Designing a minibinder against a NodB homology domain

The target is a NodB homology domain-containing protein from Chloroflexota, possibly one domain of a longer chain. Its site combines exposed hydrophobic side chains, charged groups and accessible loop backbone.

Target sequence: MSNFRVALTFDAEHPDRPHHLVGSEDRLRETLGSLNVHGTFFVQGRWAEAFPDQARRIADDGHLIGNHSHYHAKMHLLTEAGLMEDIKTAAGAIETICKRDPAPWFRSPFGAGAKDPRVRAALEQLGYKQVLWSASGDDWDHRETAQHMEDAAVASTLAHGDGAILLFHTWPSYTHEKISRIVARLREEGATFVTVDQLEPEEIPENFGEVDW

Starting binder, 71 residues: MKKEEVLEKAIKYFKETLKDGRGESYKEQYDFINKLFKENDELTDSEEKKIIEIVFSGVELDEEKAKKEVF

Predicted structure:
């Protein structure tokens, strides 16, 4: 199979992590630009508030911007009022800082609550579609090497094939180190890179089994 | 202090410090939670991690669901 679409997606999150070094998101941005790739960034509202210049530059590069909760919440643990306020507050922060409406693209932090009827109803009411993933190298997992992450990202993407949604985060060093090689290897296999809005609704996973967090 | 009380105090603190849309310093928030952890000797590392992940989740937590998630 020589031509297939891959959506690179990045969760931009955790304003409180000390290993969020100034310049790492810019390095990722510059690398994606040099590769002529637009991705999808799911932006946490509190992260955007903490790093507004970085959040704005991601949007200015023309990447698709989605909503990643304001507080990086496990959505199913919020009350109904908390759930609605979290989603709306994140949208407001993203609009103010990034000058982008993130609707309809939402990704639940941790994938948590994706099957919860209250979470699904709240997303629908606010005009959001849940966007999970179909491929990952687990770039967050420091128990493995960067090379292992690269290999797993490529292998899981190829195993899914056309319309794969590949999950990354903006903060792990493994992602900055390996994204060029991952793109090159996938291109060698015939991948073209799209943003999530270029996939058909039925190609986007909205839930999966409970994930241990 | 009992471990359920740690979660309850953490939820109250973060709700009150986040409720007006301004964030406290993340250092102050972490210093508070770590002080509570030191005042309890029953929490596992896994429970502490879950508490941290939950209390940054926002203003309107369902406390019974939070307890079930952690404990």
């Amino acid at each position: 199979m020589s031509n297939f679409r891959v959506a690179l997606t990045f969760d931009a999150e955790h304003p409180d992590r000390p290993h969020h070094l100034v310049g790492s998101e810019d390095r990722l941005r510059e690398t994606l630009g040099s590769l002529n790739v637009h991705g999808t960034f799911f932006v946490q509202g509190r992260w955007a508030e903490a790093f507004p210049d970085q959040a704005r530059r991601i949007a200015d590069d023309g990447h698709l911007i989605g909503n990643h909760s304001h507080y990086h919440a496990k959505m199913h643990l919020l009350t109904e009022a908390g759930l609605m306020e979290d989603i709306k507050t994140a949208a407001g922060a993203i609009e103010t800082i990034c000058k982008r409406d993130p609707a309809p693209w939402f990704r639940s932090p941790f994938g948590a609550g994706a099957k919860d009827p209250r979470v699904r109803a709240a997303l629908e009411q606010l005009g959001y579609k849940q966007v999970l993933w179909s491929a990952s190298g687990d770039d967050w997992d420091h128990r493995e090497t960067a090379q292992h992450m690269e290999d797993a990202a490529v292998a899981s993407t190829l195993a899914h094939g056309d319309g794969a949604i590949l999950l990354f985060h903006t903060w792990p060093s493994y992602t900055h180190e390996k994204i060029s090689r991952i793109v090159a290897r996938l291109r060698e296999e015939g991948a073209t890179f799209v943003t999530v809005d270029q996939l058909e609704p039925e190609e986007i996973p909205e839930n999966f089994g409970e994930v241990d967090w | 202090m009992k471990k359920e009380e740690v979660l309850e105090k953490a939820i109250k603190y973060f709700k009150e410090t986040l409720k007006d849309g301004r964030g406290e310093s993340y250092k102050e928030q972490y210093d508070f939670i770590n002080k509570l952890f030191k005042e309890n000797d029953e929490l596992t590392d896994s429970e502490e991690k879950k508490i941290i992940e939950i209390v940054f989740s926002g203003v309107e937590l369902d406390e019974e669901k939070a307890k079930k998630e952690v404990f």

The site includes target loop residues P15 to R17, Y71, K74, L78, T79 and F110, and helical residues R46, L77 and R118. Each step applies one or more swaps to the binder, working from the best design so far. All structures and outcomes here are a model's predictions, plausible but untested by experiment.

1. Problem: Is L61A predicted to disrupt association with the target?

Solution: Yes, severely. Binder loop residue L61 rests against target L77, whereas the alanine variant has no reliable docking position. The small methyl group probably leaves too little hydrophobic surface to hold this patch.

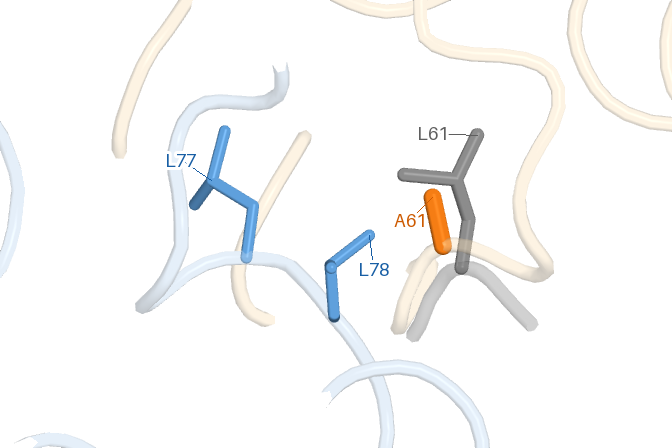
L61A near target L77 and L78, with the old side chain gray, the new one orange and target residues blue. In every panel, a dashed line is a polar contact in that particular model; the text follows the consensus of the predictions, so the two can differ.

2. Problem: Is E24Q/Y26V/E53M/E69I predicted to bind less well than the best design so far?

Solution: Yes, much weaker binding is predicted, and the placement becomes uncertain. Binder Y26, in helix 2, covers target P15, D16 and R46 and hydrogen-bonds to R46, which valine's side chain cannot do. Binder E53 and E69 both form salt bridges with target K74, impossible for their neutral replacements. Binder E24 has no steady contact. No single swap can be blamed.

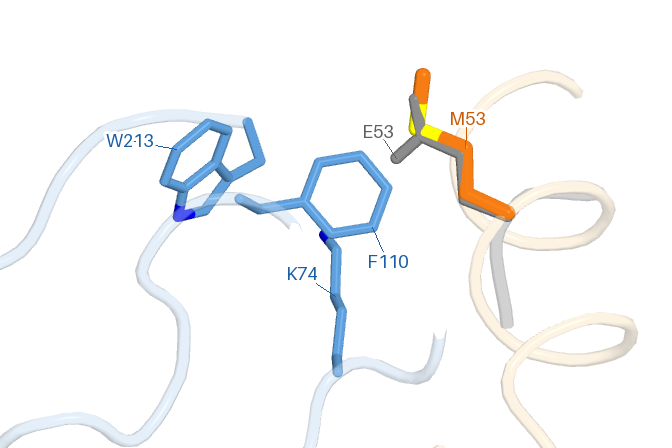
E53M, overlaid on the earlier design's pose, near target K74, F110 and W213.

3. Problem: Does K65W tend to improve or spoil predicted binding?

Solution: It tends to spoil it badly. Binder K65, in helix 4, sits near the like-charged target R118. Tryptophan removes that repulsion, yet no dependable complex emerges, perhaps because the ring is too bulky.

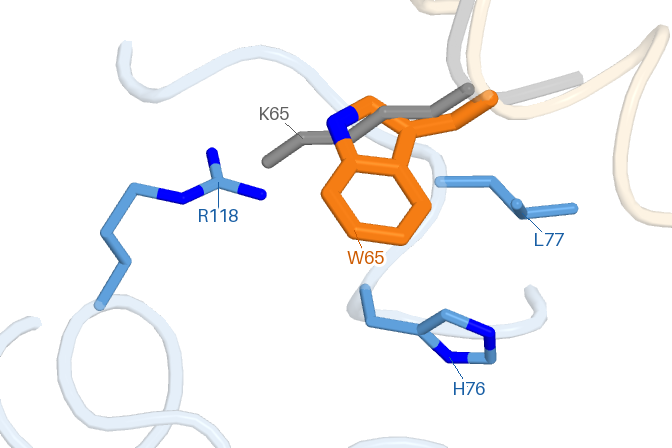
K65W near target H76, L77 and R118.

4. Problem: Should the prediction for A66R be tagged better, worse or tie?

Solution: Worse, by a wide margin. Binder A66, in helix 4, only grazes target L77, and with arginine the docking is unresolved. So slight a contact does not explain the loss, though a long, charged chain may disturb nearby packing.

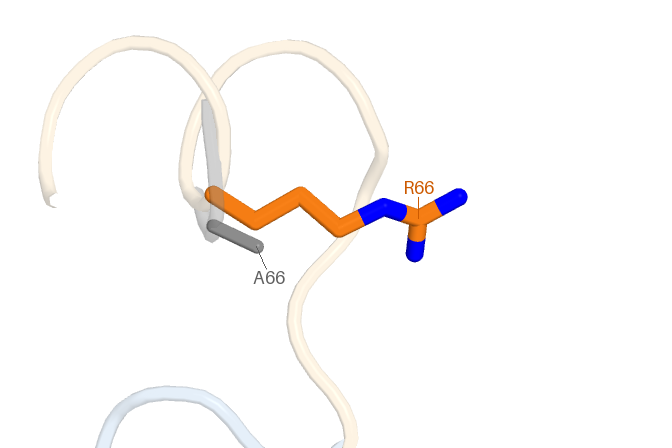
A66R, overlaid on the earlier design's pose, with no target residue close enough to draw.

5. Problem: Does L18I disrupt the modelled association?

Solution: No, it is essentially unaffected. Binder L18, in helix 1, leans on target Y71, while isoleucine only brushes it. The position appears to tolerate a reshaped hydrophobic side chain, but the swap is not kept.

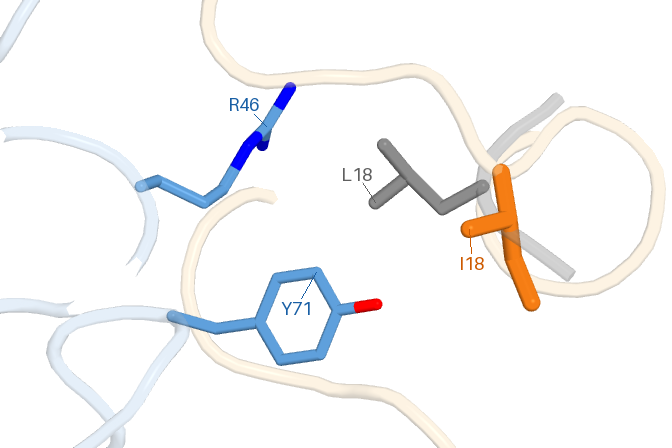
L18I near target R46 and Y71.

6. Problem: Is G23L/D45E/I54V/G58A expected to bind less well?

Solution: Yes, weaker binding is expected, with no trustworthy pose. Binder G23 and D45 have no steady contacts, I54 in helix 3 lies against target L77, and loop residue G58 skims target Y71. Shortening I54 may loosen packing and replacing glycines may strain loops, but these effects cannot be separated.

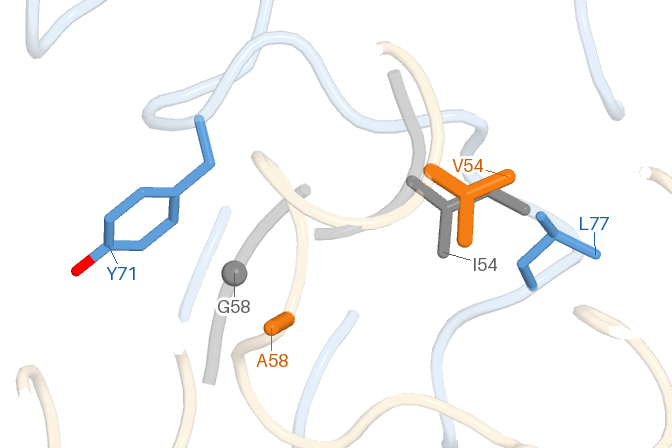
I54V and G58A near target Y71 and L77.

7. Problem: Is G23K/E24V/Q29E/K49F predicted to improve or spoil binding?

Solution: It seems to do neither in the model. Binder E29, in helix 2, turns a faint contact with target R46 into a salt bridge. Binder F49 loses lysine's glancing contact with target W213, and positions 23 and 24 stay unengaged. Elsewhere, binder V59 gains target L78 while binder E60 leaves target G82. Gains and losses may cancel, and none of the swaps is retained here.

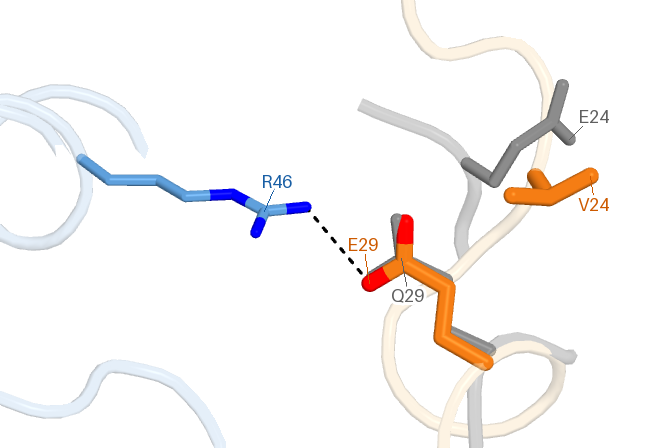
Q29E and E24V near target R46.

8. Problem: Is G58V predicted to be better, worse or a tie?

Solution: Worse. Binder G58 lies just within reach of target Y71, and the valine variant cannot be placed with confidence. As the alanine-containing variant in step 6 also suffers, this loop may need glycine's flexibility or small size.

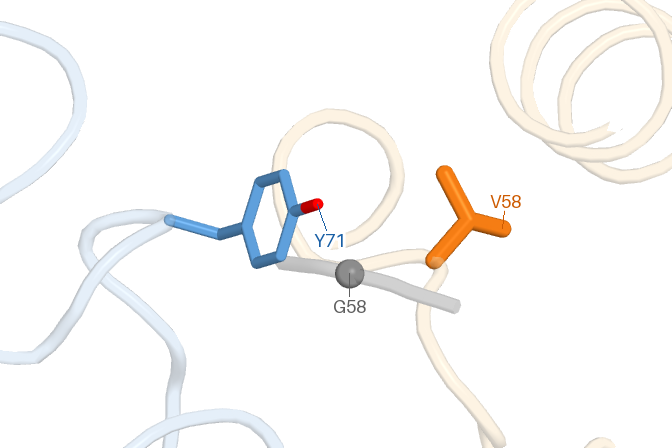
G58V near target Y71.

9. Problem: Does D62F disrupt association in the model?

Solution: Yes, association is disrupted and the pose is in doubt. Binder loop residue D62 makes a backbone-to-backbone hydrogen bond with target L77. Phenylalanine has the same backbone groups, so any harm is probably indirect, through crowding or a changed loop shape.

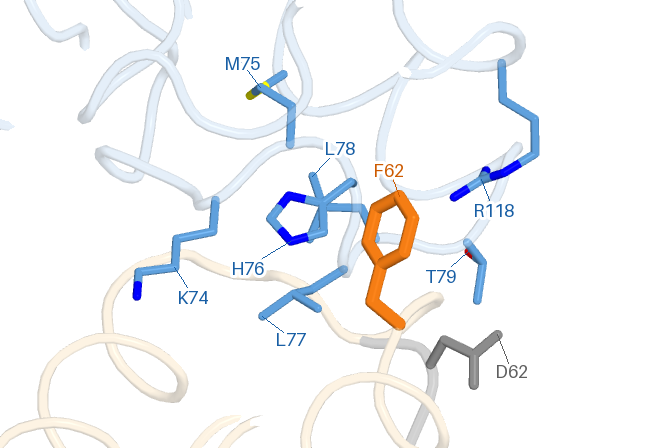
D62F, overlaid on the earlier design's pose, near target K74 to T79 and R118.

10. Problem: Is weaker binding predicted for L61Y?

Solution: Yes, far weaker binding is predicted. No convincing arrangement replaces binder L61's contact with target L77. Since both smaller alanine and larger tyrosine fare poorly, this spot seems to call for leucine's size and shape.

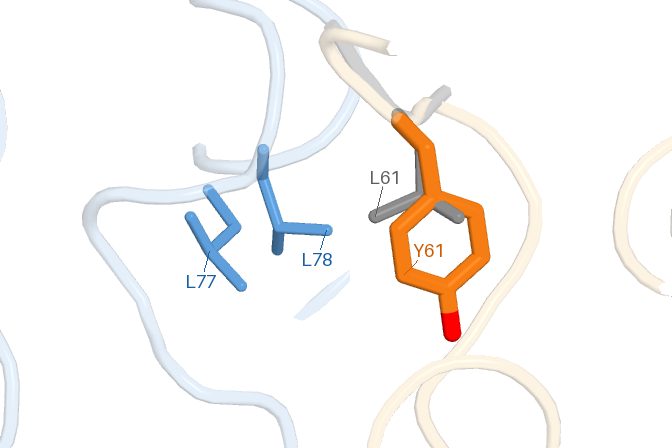
L61Y near target L77 and L78.

11. Problem: Does E53D tend to help or harm computed binding?

Solution: It tends to help, and this variant becomes the best design so far. In helix 3, the shorter binder D53 still meets target F110 but gives up the salt bridge with target K74. The contacts do not explain the gain, though they suggest this bridge is dispensable.

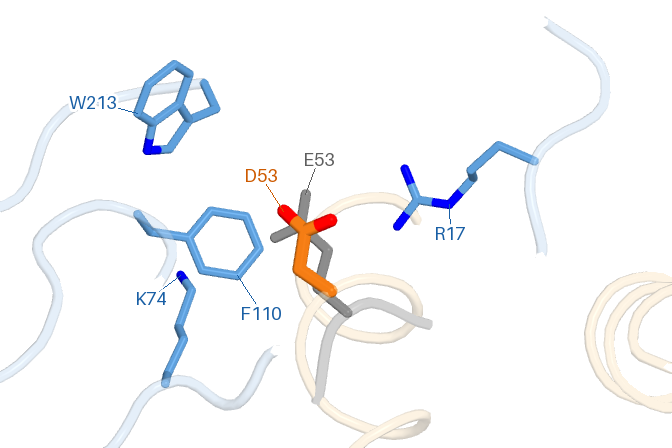
E53D near target R17, K74, F110 and W213.

12. Problem: Which tag fits the prediction for K65R: better, worse or tie?

Solution: Worse, so lysine stays. Binder R65 adds a hydrogen bond to the backbone of target H76, packing against L77 and a salt bridge with D116. However, it remains near the positive target R118, and binder D53 loses target F110. Alongside K65W, this suggests that larger groups here unsettle the fit.

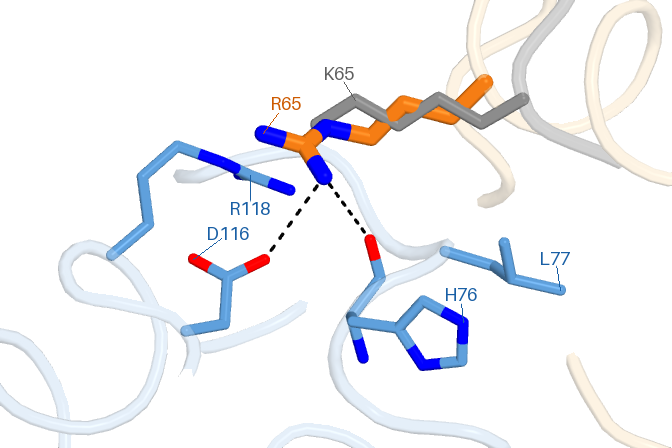
K65R near target H76, L77, D116 and R118.

13. Problem: Is L18V expected to disrupt association?

Solution: No, it is predicted to promote it and is carried forward. Binder V18 keeps contact with target Y71, while binder Y30 now packs against target D16 and binder I54 against target K74. Isoleucine brings no gain in step 5, so valine's smaller size, more than its branching, may let the binder settle closer.

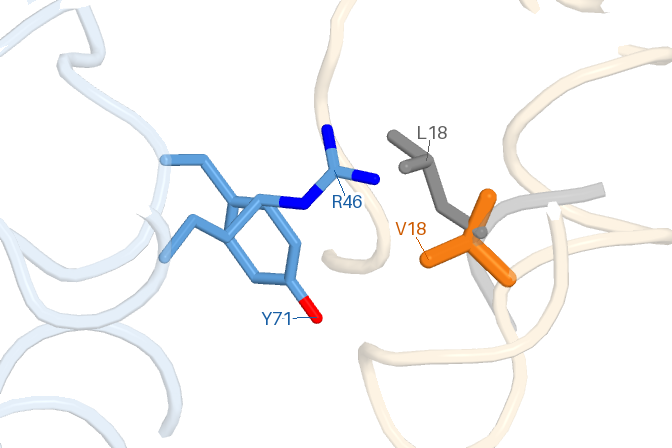
L18V near target R46 and Y71.

14. Problem: Is D53N/I54M/E60K/L61F expected to bind less well than the best design so far?

Solution: Yes, far weaker binding is expected, and no firm docking is found. Beforehand, binder D53 meets target F110, I54 meets K74 and L77, E60 hydrogen-bonds to T79, and L61 covers L77 and L78. Another aromatic at 61 echoes step 10, but the charge changes and the methionine could also contribute.

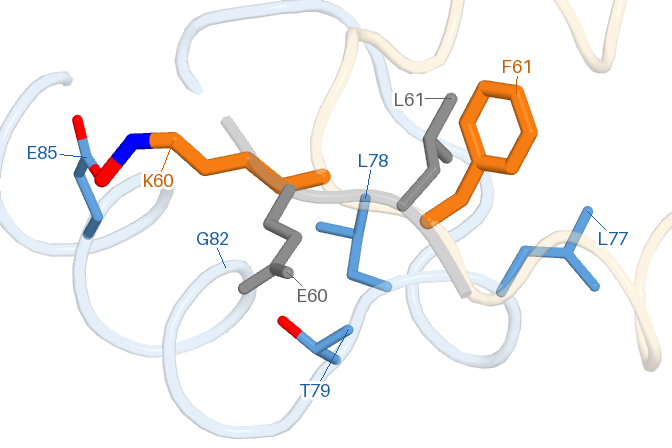
E60K and L61F near target L77, L78, T79, G82 and E85.

15. Problem: Does R22M improve or spoil predicted binding?

Solution: Apparently neither, so it is not adopted. Binder loop residue R22 has no steady partner, while methionine reaches target A50. That small hydrophobic contact seems to add little.

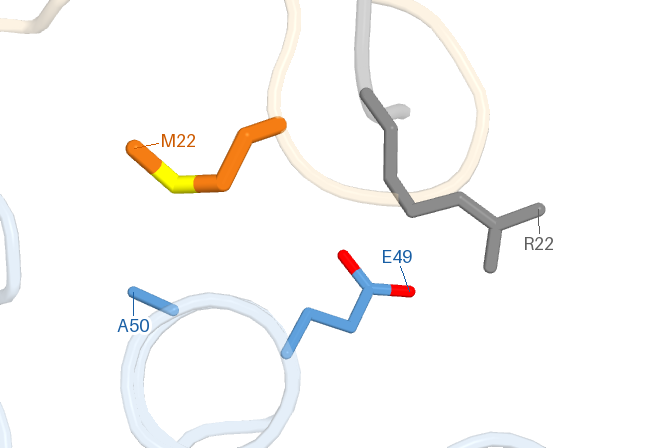
R22M near target E49 and A50.

16. Problem: Should E24V/Q29E/D45E/S57T be tagged better, worse or tie in the model?

Solution: Better, and all four swaps are kept. Binder E29 forms a salt bridge with target R46, which binder V24 lightly touches, and binder E45 stays unengaged. In the loop, binder T57 packs against target Y71, which serine only grazed, while binder I54 loses target K74. Threonine's extra methyl and the charge pair plausibly help, but neither is isolated, and E24V/Q29E also appears in the tie of step 7.

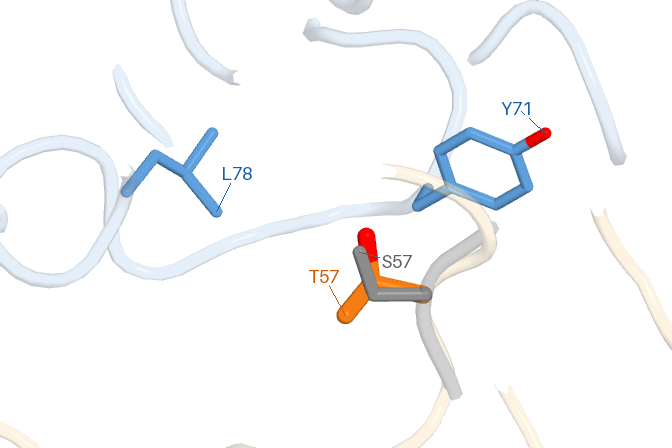
S57T near target Y71 and L78.

The best design overall carries L18V/E24V/Q29E/D45E/E53D/S57T. It is predicted to bind far better than the start, with a confidently modelled interface.

Final binder: MKKEEVLEKAIKYFKETVKDGRGVSYKEEYDFINKLFKENDELTESEEKKIIDIVFTGVELDEEKAKKEVF

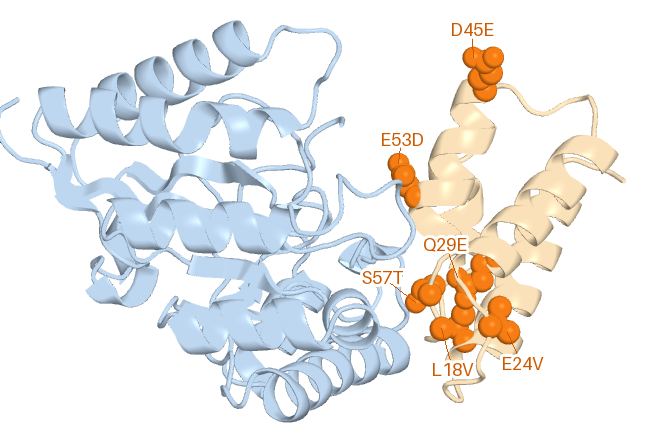
The final complex, with the target pale blue, the binder pale orange and side chains that differ from the start as orange spheres.

The predictions favor compact hydrophobic cover for target Y71, L77 and L78. Binder L61 is especially sensitive, with I54 beside it on L77, while V18, T57 and V59 surround Y71. Binder E60 and D62 secure this region through backbone hydrogen bonds to target T79 and L77.

Around target P15 to R17 and R46, the favored design uses binder Y26 and Y30, whose rings pack while their hydroxyls can hydrogen-bond. It also pairs binder E29 with target R46 and E69 with K74, although these residues are never tested singly. At binder position 53, beside target F110, aspartate is preferred to glutamate.

The predictions argue against shrinking L61 or making it aromatic, replacing G58, and putting bulkier side chains at binder positions 62, 65 or 66. Extra contacts alone are a poor guide, since both single swaps that improve predicted binding shorten a side chain.